Biochemist: A binder has to make a patch of protein surface trade its water for side chains, without stranding polar groups along the way. Here the patch is a mostly helical face of the ribosomal processing cysteine protease Prp from Thermicanus, mixing nonpolar, polar and charged residues.

The target is: MVTVKVYRREEGKIAEIEIEGHAGYAPSGQDLVCAGISAVTIGMANAIHQLLGVDPVRRMWKSGFLHFHLPEGITADVEGKIHLLLEAMLLSLRSMEESYGKYIRVIEEMSER

The starting design, a 74-residue minibinder, is: SEEEAEERLLERVVNILVGASEKFMSEVEEYEESDEEDEESEEEVADNGVEIFEEAFDEIIAIFKEEEEEEEES

Here is the predicted structure of the unmutated complex.
Amino acid sequence: MVTVKVYRREEGKIAEIEIEGHAGYAPSGQDLVCAGISAVTIGMANAIHQLLGVDPVRRMWKSGFLHFHLPEGITADVEGKIHLLLEAMLLSLRSMEESYGKYIRVIEEMSER
Amino acid sequence: SEEEAEERLLERVVNILVGASEKFMSEVEEYEESDEEDEESEEEVADNGVEIFEEAFDEIIAIFKEEEEEEEES
């Protein structure tokens, strides 16, 4: 099962998204859901980099974690666009959860800062 | 206004991504309901998924480029 943990600031804006459980053996059908999650998340990271010149991903190569965050030193305009794109990505992942809730879960968490 | 433009941009991006997700999940569902659940059929569905999301992100990128080139929409 893939878990998508969403961390928001007090104003409700996305601060971080952690995507866990992407690695490991999976039955038929679960592999396709994982492939879709990878396509959406990796594709979004690449799109943000192409459009805004920033890398929104902090960690991805160990233990199958993918971690989105707001890079430091960005303008308010760039930050706003990242928020928009990450909200759209989140809604896309919730659409997958609605259809395949046994294989993906989107969870709202409280940001530590 | 900037708020109206931002809301329209969000709606366009969300429609593209959510639509792509729904389209791909529909293909996964059709694959699971078929009698031919094998590696070759699974790879075909996965390949279709790659294409669906590549087209979606290409469209999103084009929307942002359109916004940069225009001051207002008529």

Structural biologist: It meets that face with two helices. Every structure and binding change we discuss comes from computational prediction, with nothing measured.

Biochemist: The first round is L10Y, F24Y and E68R. L10 rests on target L84, F24 on target L32 and G36, and E68 has no steady partner. Does this make a weaker binder?

Structural biologist: A stronger one, the prediction says, so all three edits carry forward. Y10 reaches target E87 as well as L84. Y24 keeps its packing and hydrogen-bonds to the backbone of target L32, while R68 bonds to that of target L51. Satisfying backbone groups probably helps, but no edit can take sole credit.

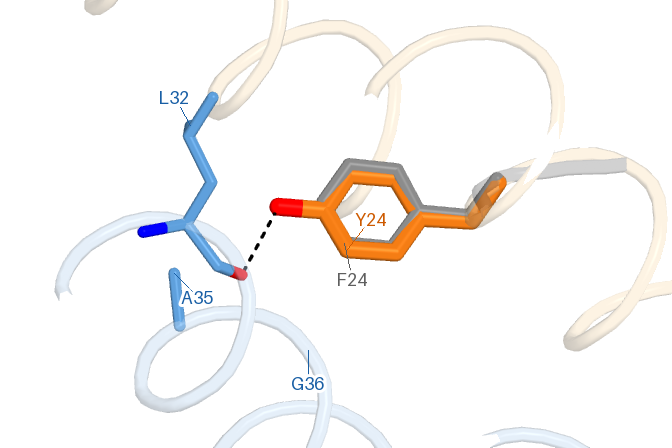
F24Y beside target L32, A35 and G36, with the old side chain gray, the new one orange and target residues blue. Dashes in these pictures mark polar contacts in a single prediction; some don't hold up in repeat predictions, and the text doesn't count them.

Biochemist: Next come L17F and F57S. L17 touches target A88 and makes a backbone hydrogen bond to S92; F57 covers target V40, G43 and M44. Is binding preserved?

Structural biologist: No, predicted binding is greatly reduced, and no reliable pose emerges. Glycine leaves room on a helix for a ring to lie, and serine probably leaves that space empty. Crowding from F17 could also contribute.

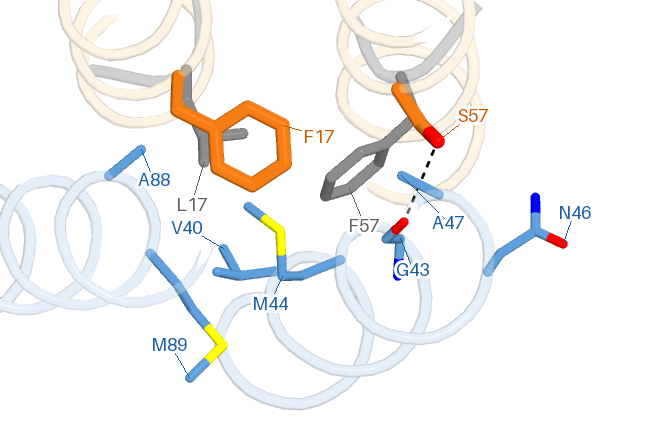
L17F and F57S among target residues including V40, G43, M44 and A88.

Biochemist: Take S21L and I61Y. S21 touches target S92 and M96 and hydrogen-bonds to the S92 backbone; I61 sits against target A47 and L51. Do these leave affinity intact?

Structural biologist: No, computed affinity drops. Y61 keeps the same partners, while L21 reaches target V40 but cannot make serine's hydrogen bond. Binder V13, L17 and V18 also lose contacts as others form, suggesting that added bulk shifts the first helix.

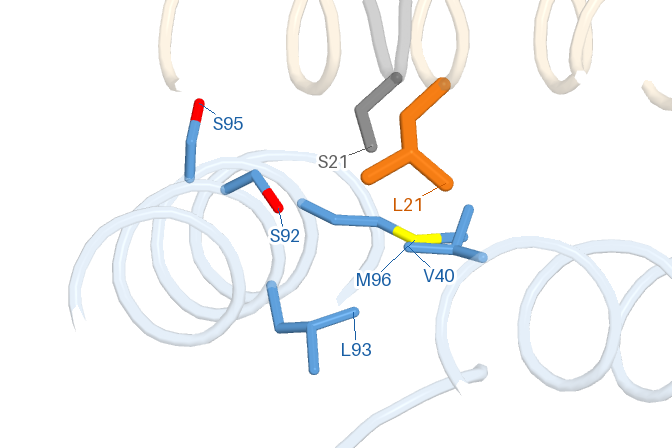
S21L with target V40, S92 and M96.

Biochemist: What about L17I and E29R? L17 lies by target A88 and S92, and E29 makes a backbone hydrogen bond to target Y100. Do they reduce affinity?

Structural biologist: No, predicted affinity stays about as it is, and neither is kept. R29 adds a hydrogen bond to target S99. I17 packs against target A88 and S92, but the bonds from binder positions 17 and 21 to S92 disappear. Gains and losses may cancel.

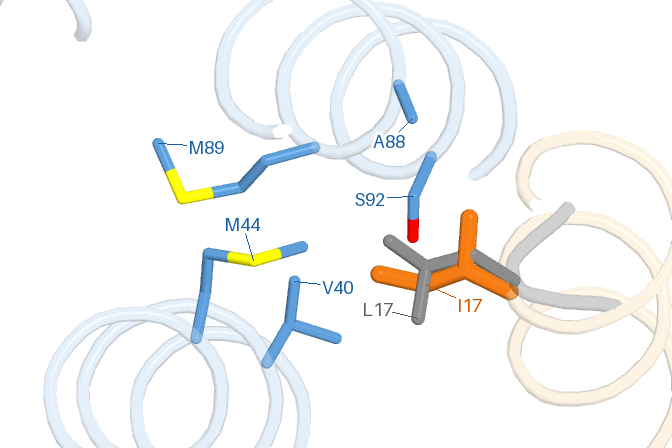
L17I with target A88, M89 and S92.

Biochemist: Now L9I, F53S and E71R. L9 touches target L84, F53 nestles against target A39, V40 and M96, and E71 grazes target K81. Is binding preserved, improved or reduced?

Structural biologist: Sharply reduced in the prediction, with no trustworthy pose to read contacts from. I suspect F53S, since serine cannot replace a ring spanning two target helices, though the other edits aren't excluded.

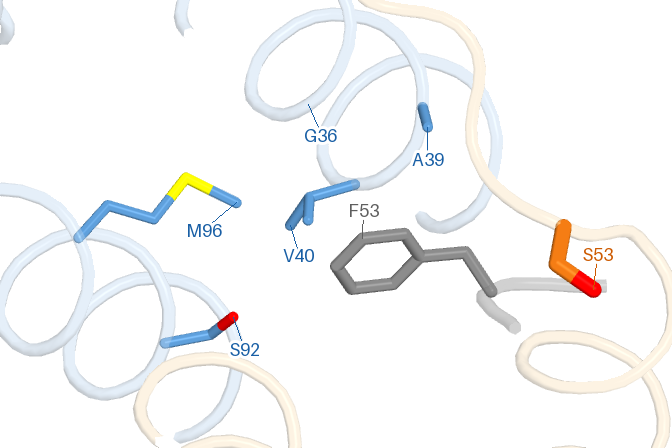
F53S laid onto the earlier design's pose, near target A39, V40 and M96.

Biochemist: Suppose Y24E, F53L and E71W were built. Y24 contacts target L32 and G36, F53 has that nonpolar patch, and E71 skims target K81. Would this beat the best design so far?

Structural biologist: Probably not; it is expected to fall far short, and its placement is uncertain. Leucine may be too small a substitute for the ring, or glutamate may be costly to bury where tyrosine sits.

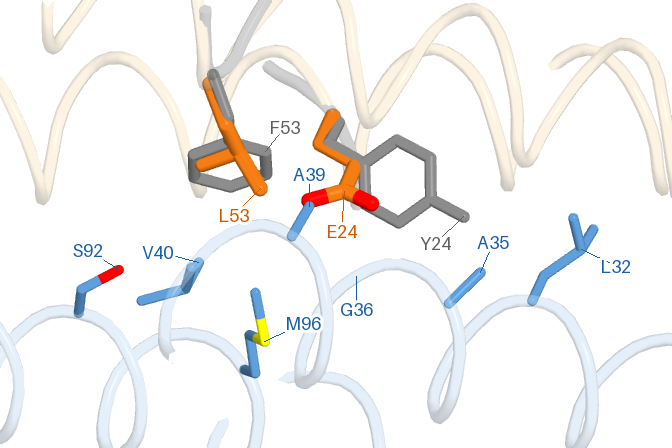
F53L and Y24E laid onto the earlier design's pose, near target L32, G36, V40 and M96.

Biochemist: Then V14L, Y24K and F53S. V14 meets target A88 and L91, and the two rings sit as before. Might this be a weaker binder?

Structural biologist: Yes, far weaker by prediction, with no dependable arrangement on the target. Losing both rings is a plausible cause, which leaves the effect of V14L unknown.

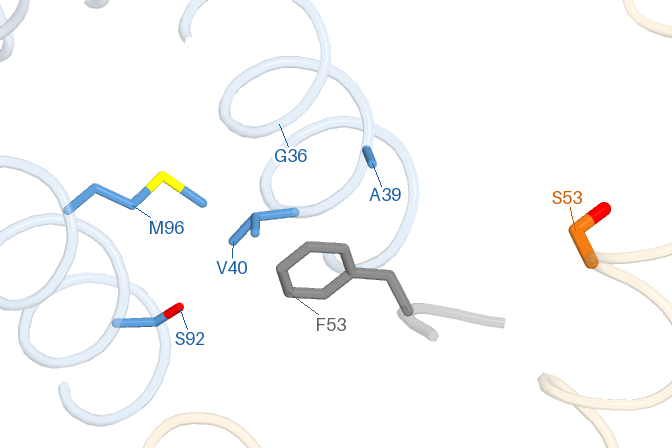
F53S overlaid on the earlier design's pose, with target G36, A39, V40 and M96.

Biochemist: Consider E32L and E67L. Binder E32 only brushes target G29 and Y100, and E67 has no lasting contact. Is binding preserved?

Structural biologist: Preserved and improved, as modelled, so both edits join the best design so far. The binder's new L32 packs against target loop residues G29 and Y100, where leucine probably sheds water more easily than glutamate. L67 finds no steady partner, so the contacts point to E32L without proving it.

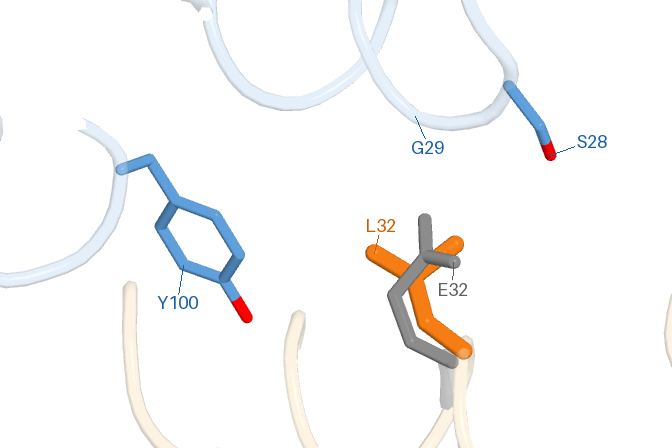
E32L with target S28, G29 and Y100.

Biochemist: Next are E22R and I61K. E22 grazes target S95, and I61 rests on target A47 and L51. Is affinity left intact?

Structural biologist: Yes, computed affinity is about level, and the pair isn't adopted. R22 still only grazes target S95. K61 keeps target L51 and hydrogen-bonds to Q50, so lysine's carbon chain and polar tip may together make up for isoleucine.

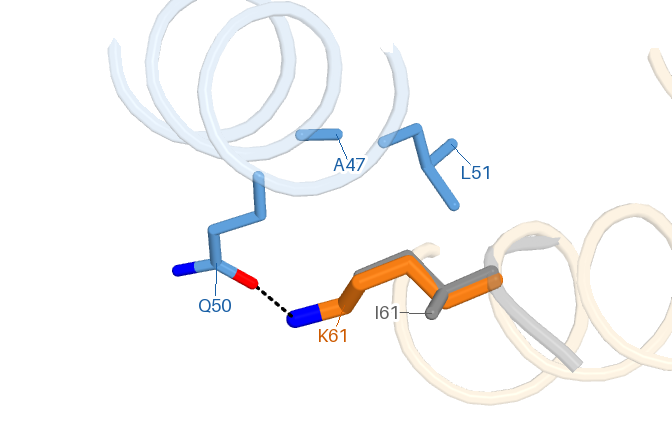
I61K with target A47, Q50 and L51.

Biochemist: And L17P with R68V? L17 contacts target A88 and S92, while R68 bonds to the backbone of target L51. Does that reduce affinity?

Structural biologist: Yes, the predicted loss is large. P17 retains those contacts, but binder V13 and V14 lose target A88, and Y10 loses target E87. V68 gives up the hydrogen bond and scarcely reaches target K81. Proline lacks the backbone NH a helix relies on, so distortion of the first helix seems likely.

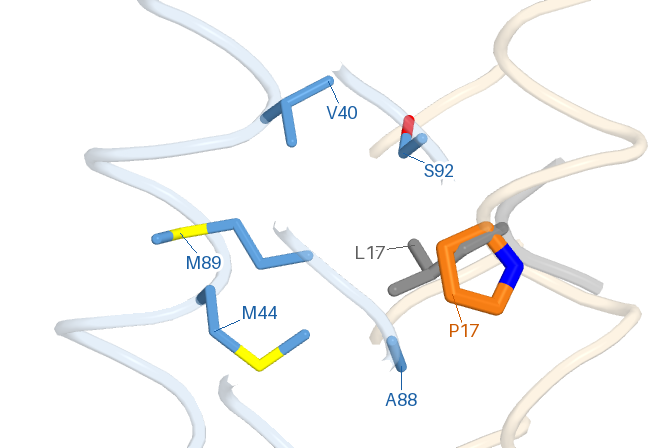
L17P with target A88, M89 and S92.

Biochemist: Now E2K, G49R and I60V. E2 and G49 have no steady target partners, and I60 just reaches target L85. Is binding preserved, improved or reduced?

Structural biologist: Reduced, according to the prediction. The edited positions engage the target no differently, and some contacts even appear elsewhere, so the contacts don't explain this one.

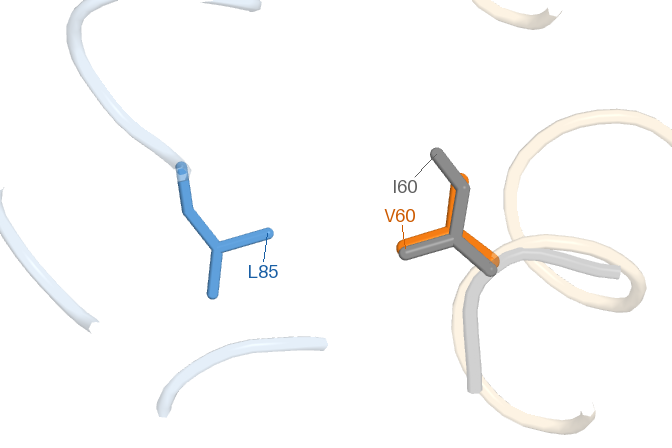
I60V beside target L85.

Biochemist: Suppose E11R and R68M were made. E11 has no regular contact, and R68 has its bond to target L51. Would that beat the best design so far?

Structural biologist: Probably not; they're predicted to be even, so the design stays unchanged. R11 finds no partner, M68 packs against target L52 and K81, and binder E71 forms a salt bridge with that lysine. These contacts may offset the lost hydrogen bond.

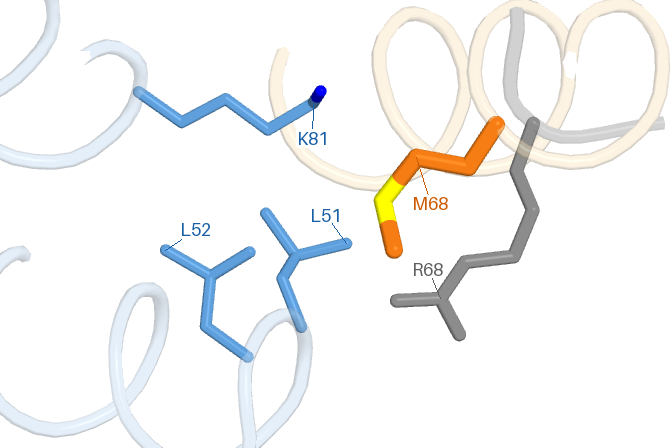
R68M with target L51, L52 and K81.

Biochemist: Take L9M, L32F and F64W. L9 touches target L84, binder L32 meets target G29 and Y100, and F64 lies among target L51, K81 and L85. Is this a weaker binder?

Structural biologist: Yes, it's modelled as weaker. W64 keeps the same neighbours, but F32 loses target Y100, and both M9 and binder V13 come away from target L84. The replacements may fit less closely despite being nonpolar, though I can't divide the blame.

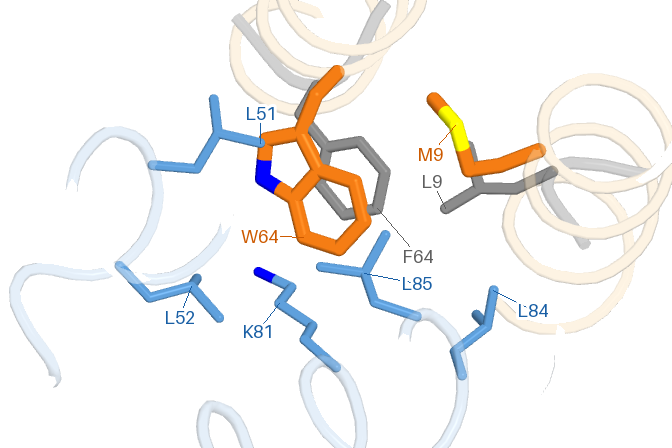
F64W and L9M with target L51, K81, L84 and L85.

Biochemist: Then L9Y, Y24H and F57R. L9 sits on target L84, Y24 on target L32 and G36, and F57 over target V40, G43 and M44. Is binding preserved?

Structural biologist: No, predicted binding falls steeply, with no convincing pose. Burying arginine's charge on that nonpolar patch would probably be expensive, although the other edits may add to the damage.

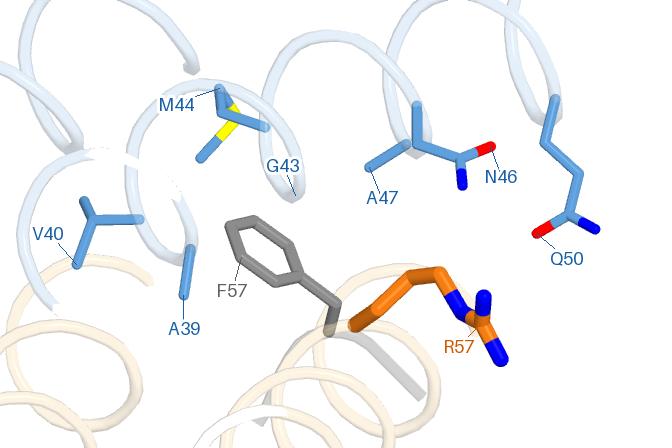
F57R among target residues including V40, G43 and M44.

Biochemist: What of Y10R, M25R and I61V? Y10 now touches target L84, E87 and A88; M25 touches target M96, S99 and Y100; I61 touches target A47 and L51. Does affinity stay intact?

Structural biologist: No, modelled affinity drops. R10 keeps only target L84. R25 hydrogen-bonds to target S99 but loses M96 and Y100, and V61 trades target A47 for Q50. The new polar bonding apparently fails to repay the lost packing.

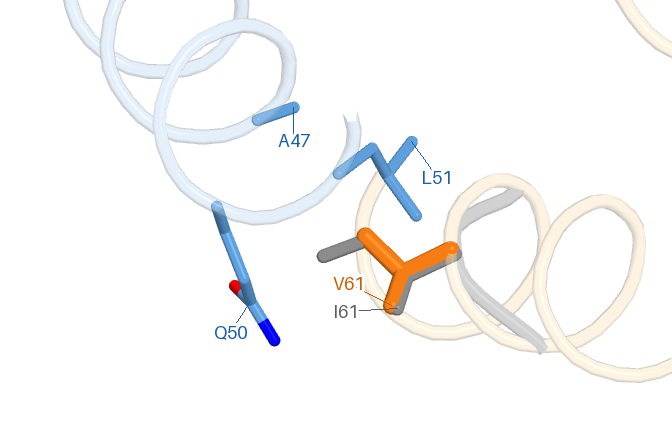
I61V with target A47, Q50 and L51.

Biochemist: Next, E3A and E42R. E3 has no steady contact, while E42 leans on target L32 near the like-charged D31. Do they reduce affinity?

Structural biologist: No, expected affinity is much the same, and neither carries forward. A3 remains unengaged. R42 keeps target L32 and forms a salt bridge with D31, but water may screen these charges enough that pairing them earns little.

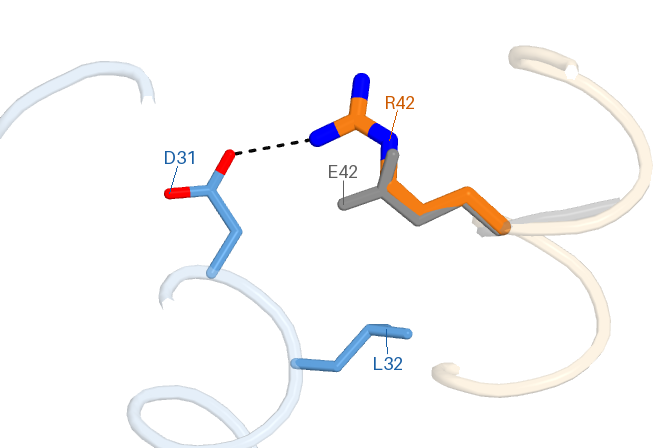
E42R with target D31 and L32.

Biochemist: Consider S21L with I61K. S21 lies against target S92 and M96, bonding to the S92 backbone, and I61 against target A47 and L51. Preserved, improved or reduced?

Structural biologist: Predicted binding is reduced. K61 again bonds to target Q50, while L21 reaches target V40 but loses M96 and the hydrogen bond. Since I61K is tolerated alongside E22R, and both rounds with S21L fall short, leucine at this tight spot is the likelier cause.

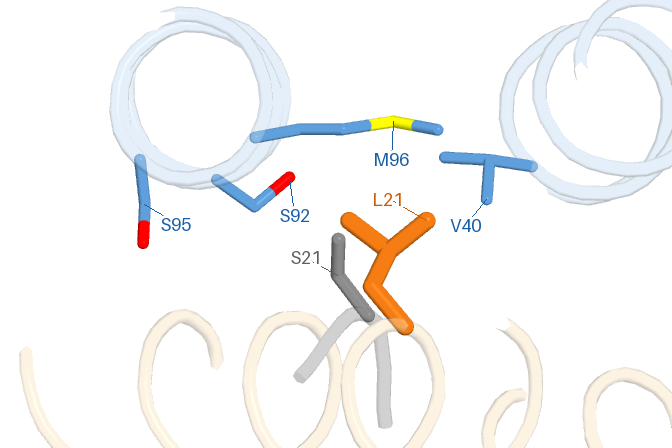
S21L with target V40, S92, S95 and M96.

Biochemist: Suppose E42R, E43Q and E71D were built. E42 sits by target D31 and L32, and neither E43 nor E71 now has a steady partner. Would it beat the best design so far?

Structural biologist: Probably not; the prediction puts them level, so these aren't kept. R42 again pairs with target D31, while Q43 and D71 stay unengaged. That reinforces the inference that this salt bridge adds little.

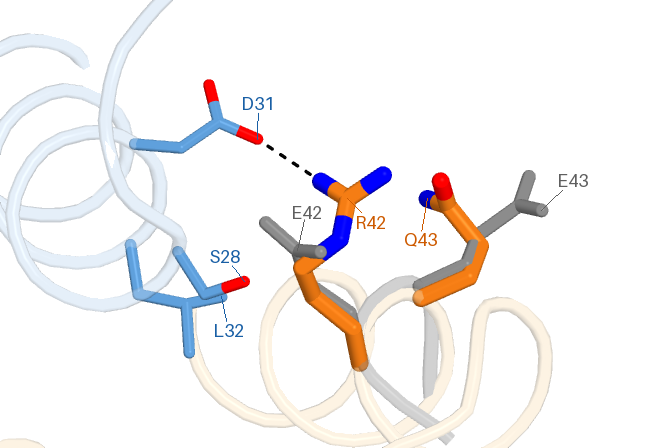
E42R and E43Q with target S28, D31 and L32.

Biochemist: Which design comes out best overall?

Structural biologist: The one carrying L10Y, F24Y, E32L, E67L and E68R, which is predicted to bind far better than the start, with a confidently modelled interface.

Its sequence is: SEEEAEERLYERVVNILVGASEKYMSEVEEYLESDEEDEESEEEVADNGVEIFEEAFDEIIAIFKELREEEEES

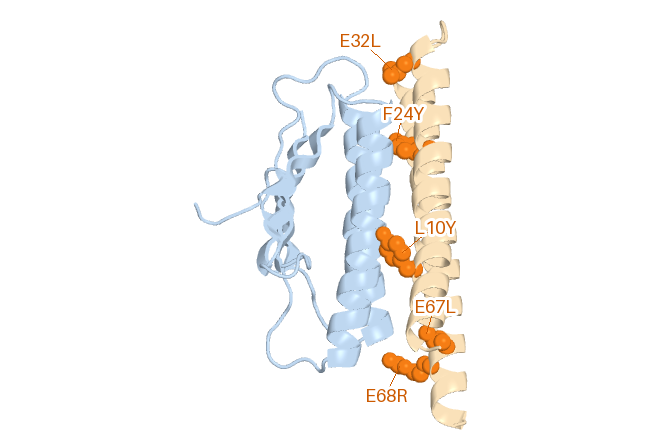
The whole final complex, with the target pale blue, the binder pale orange and side chains that differ from the start as orange spheres.

Biochemist: So what does this target want from a binder?

Structural biologist: The predictions favor a closely fitted nonpolar core. On the binder's second helix, that means rings at F53 and F57 over target A39, V40, G43 and M44, with F64 by target L51 and L85. Every round replacing F53 or F57 fares far worse, though always with other edits present.

On the first helix, they favor leucine or isoleucine at 17, a small hydrogen-bonding residue at 21, and packing from L9 and M25. Tyrosines at 10 and 24 and leucine at 32 are favored too, on the evidence of grouped edits. Binder positions 42, 61 and 68 are more forgiving, accepting arginine, lysine and methionine respectively.

They argue against proline within the first helix, bulk at 21, and small or charged replacements for the central rings. An extra salt bridge to target D31 brings no predicted gain.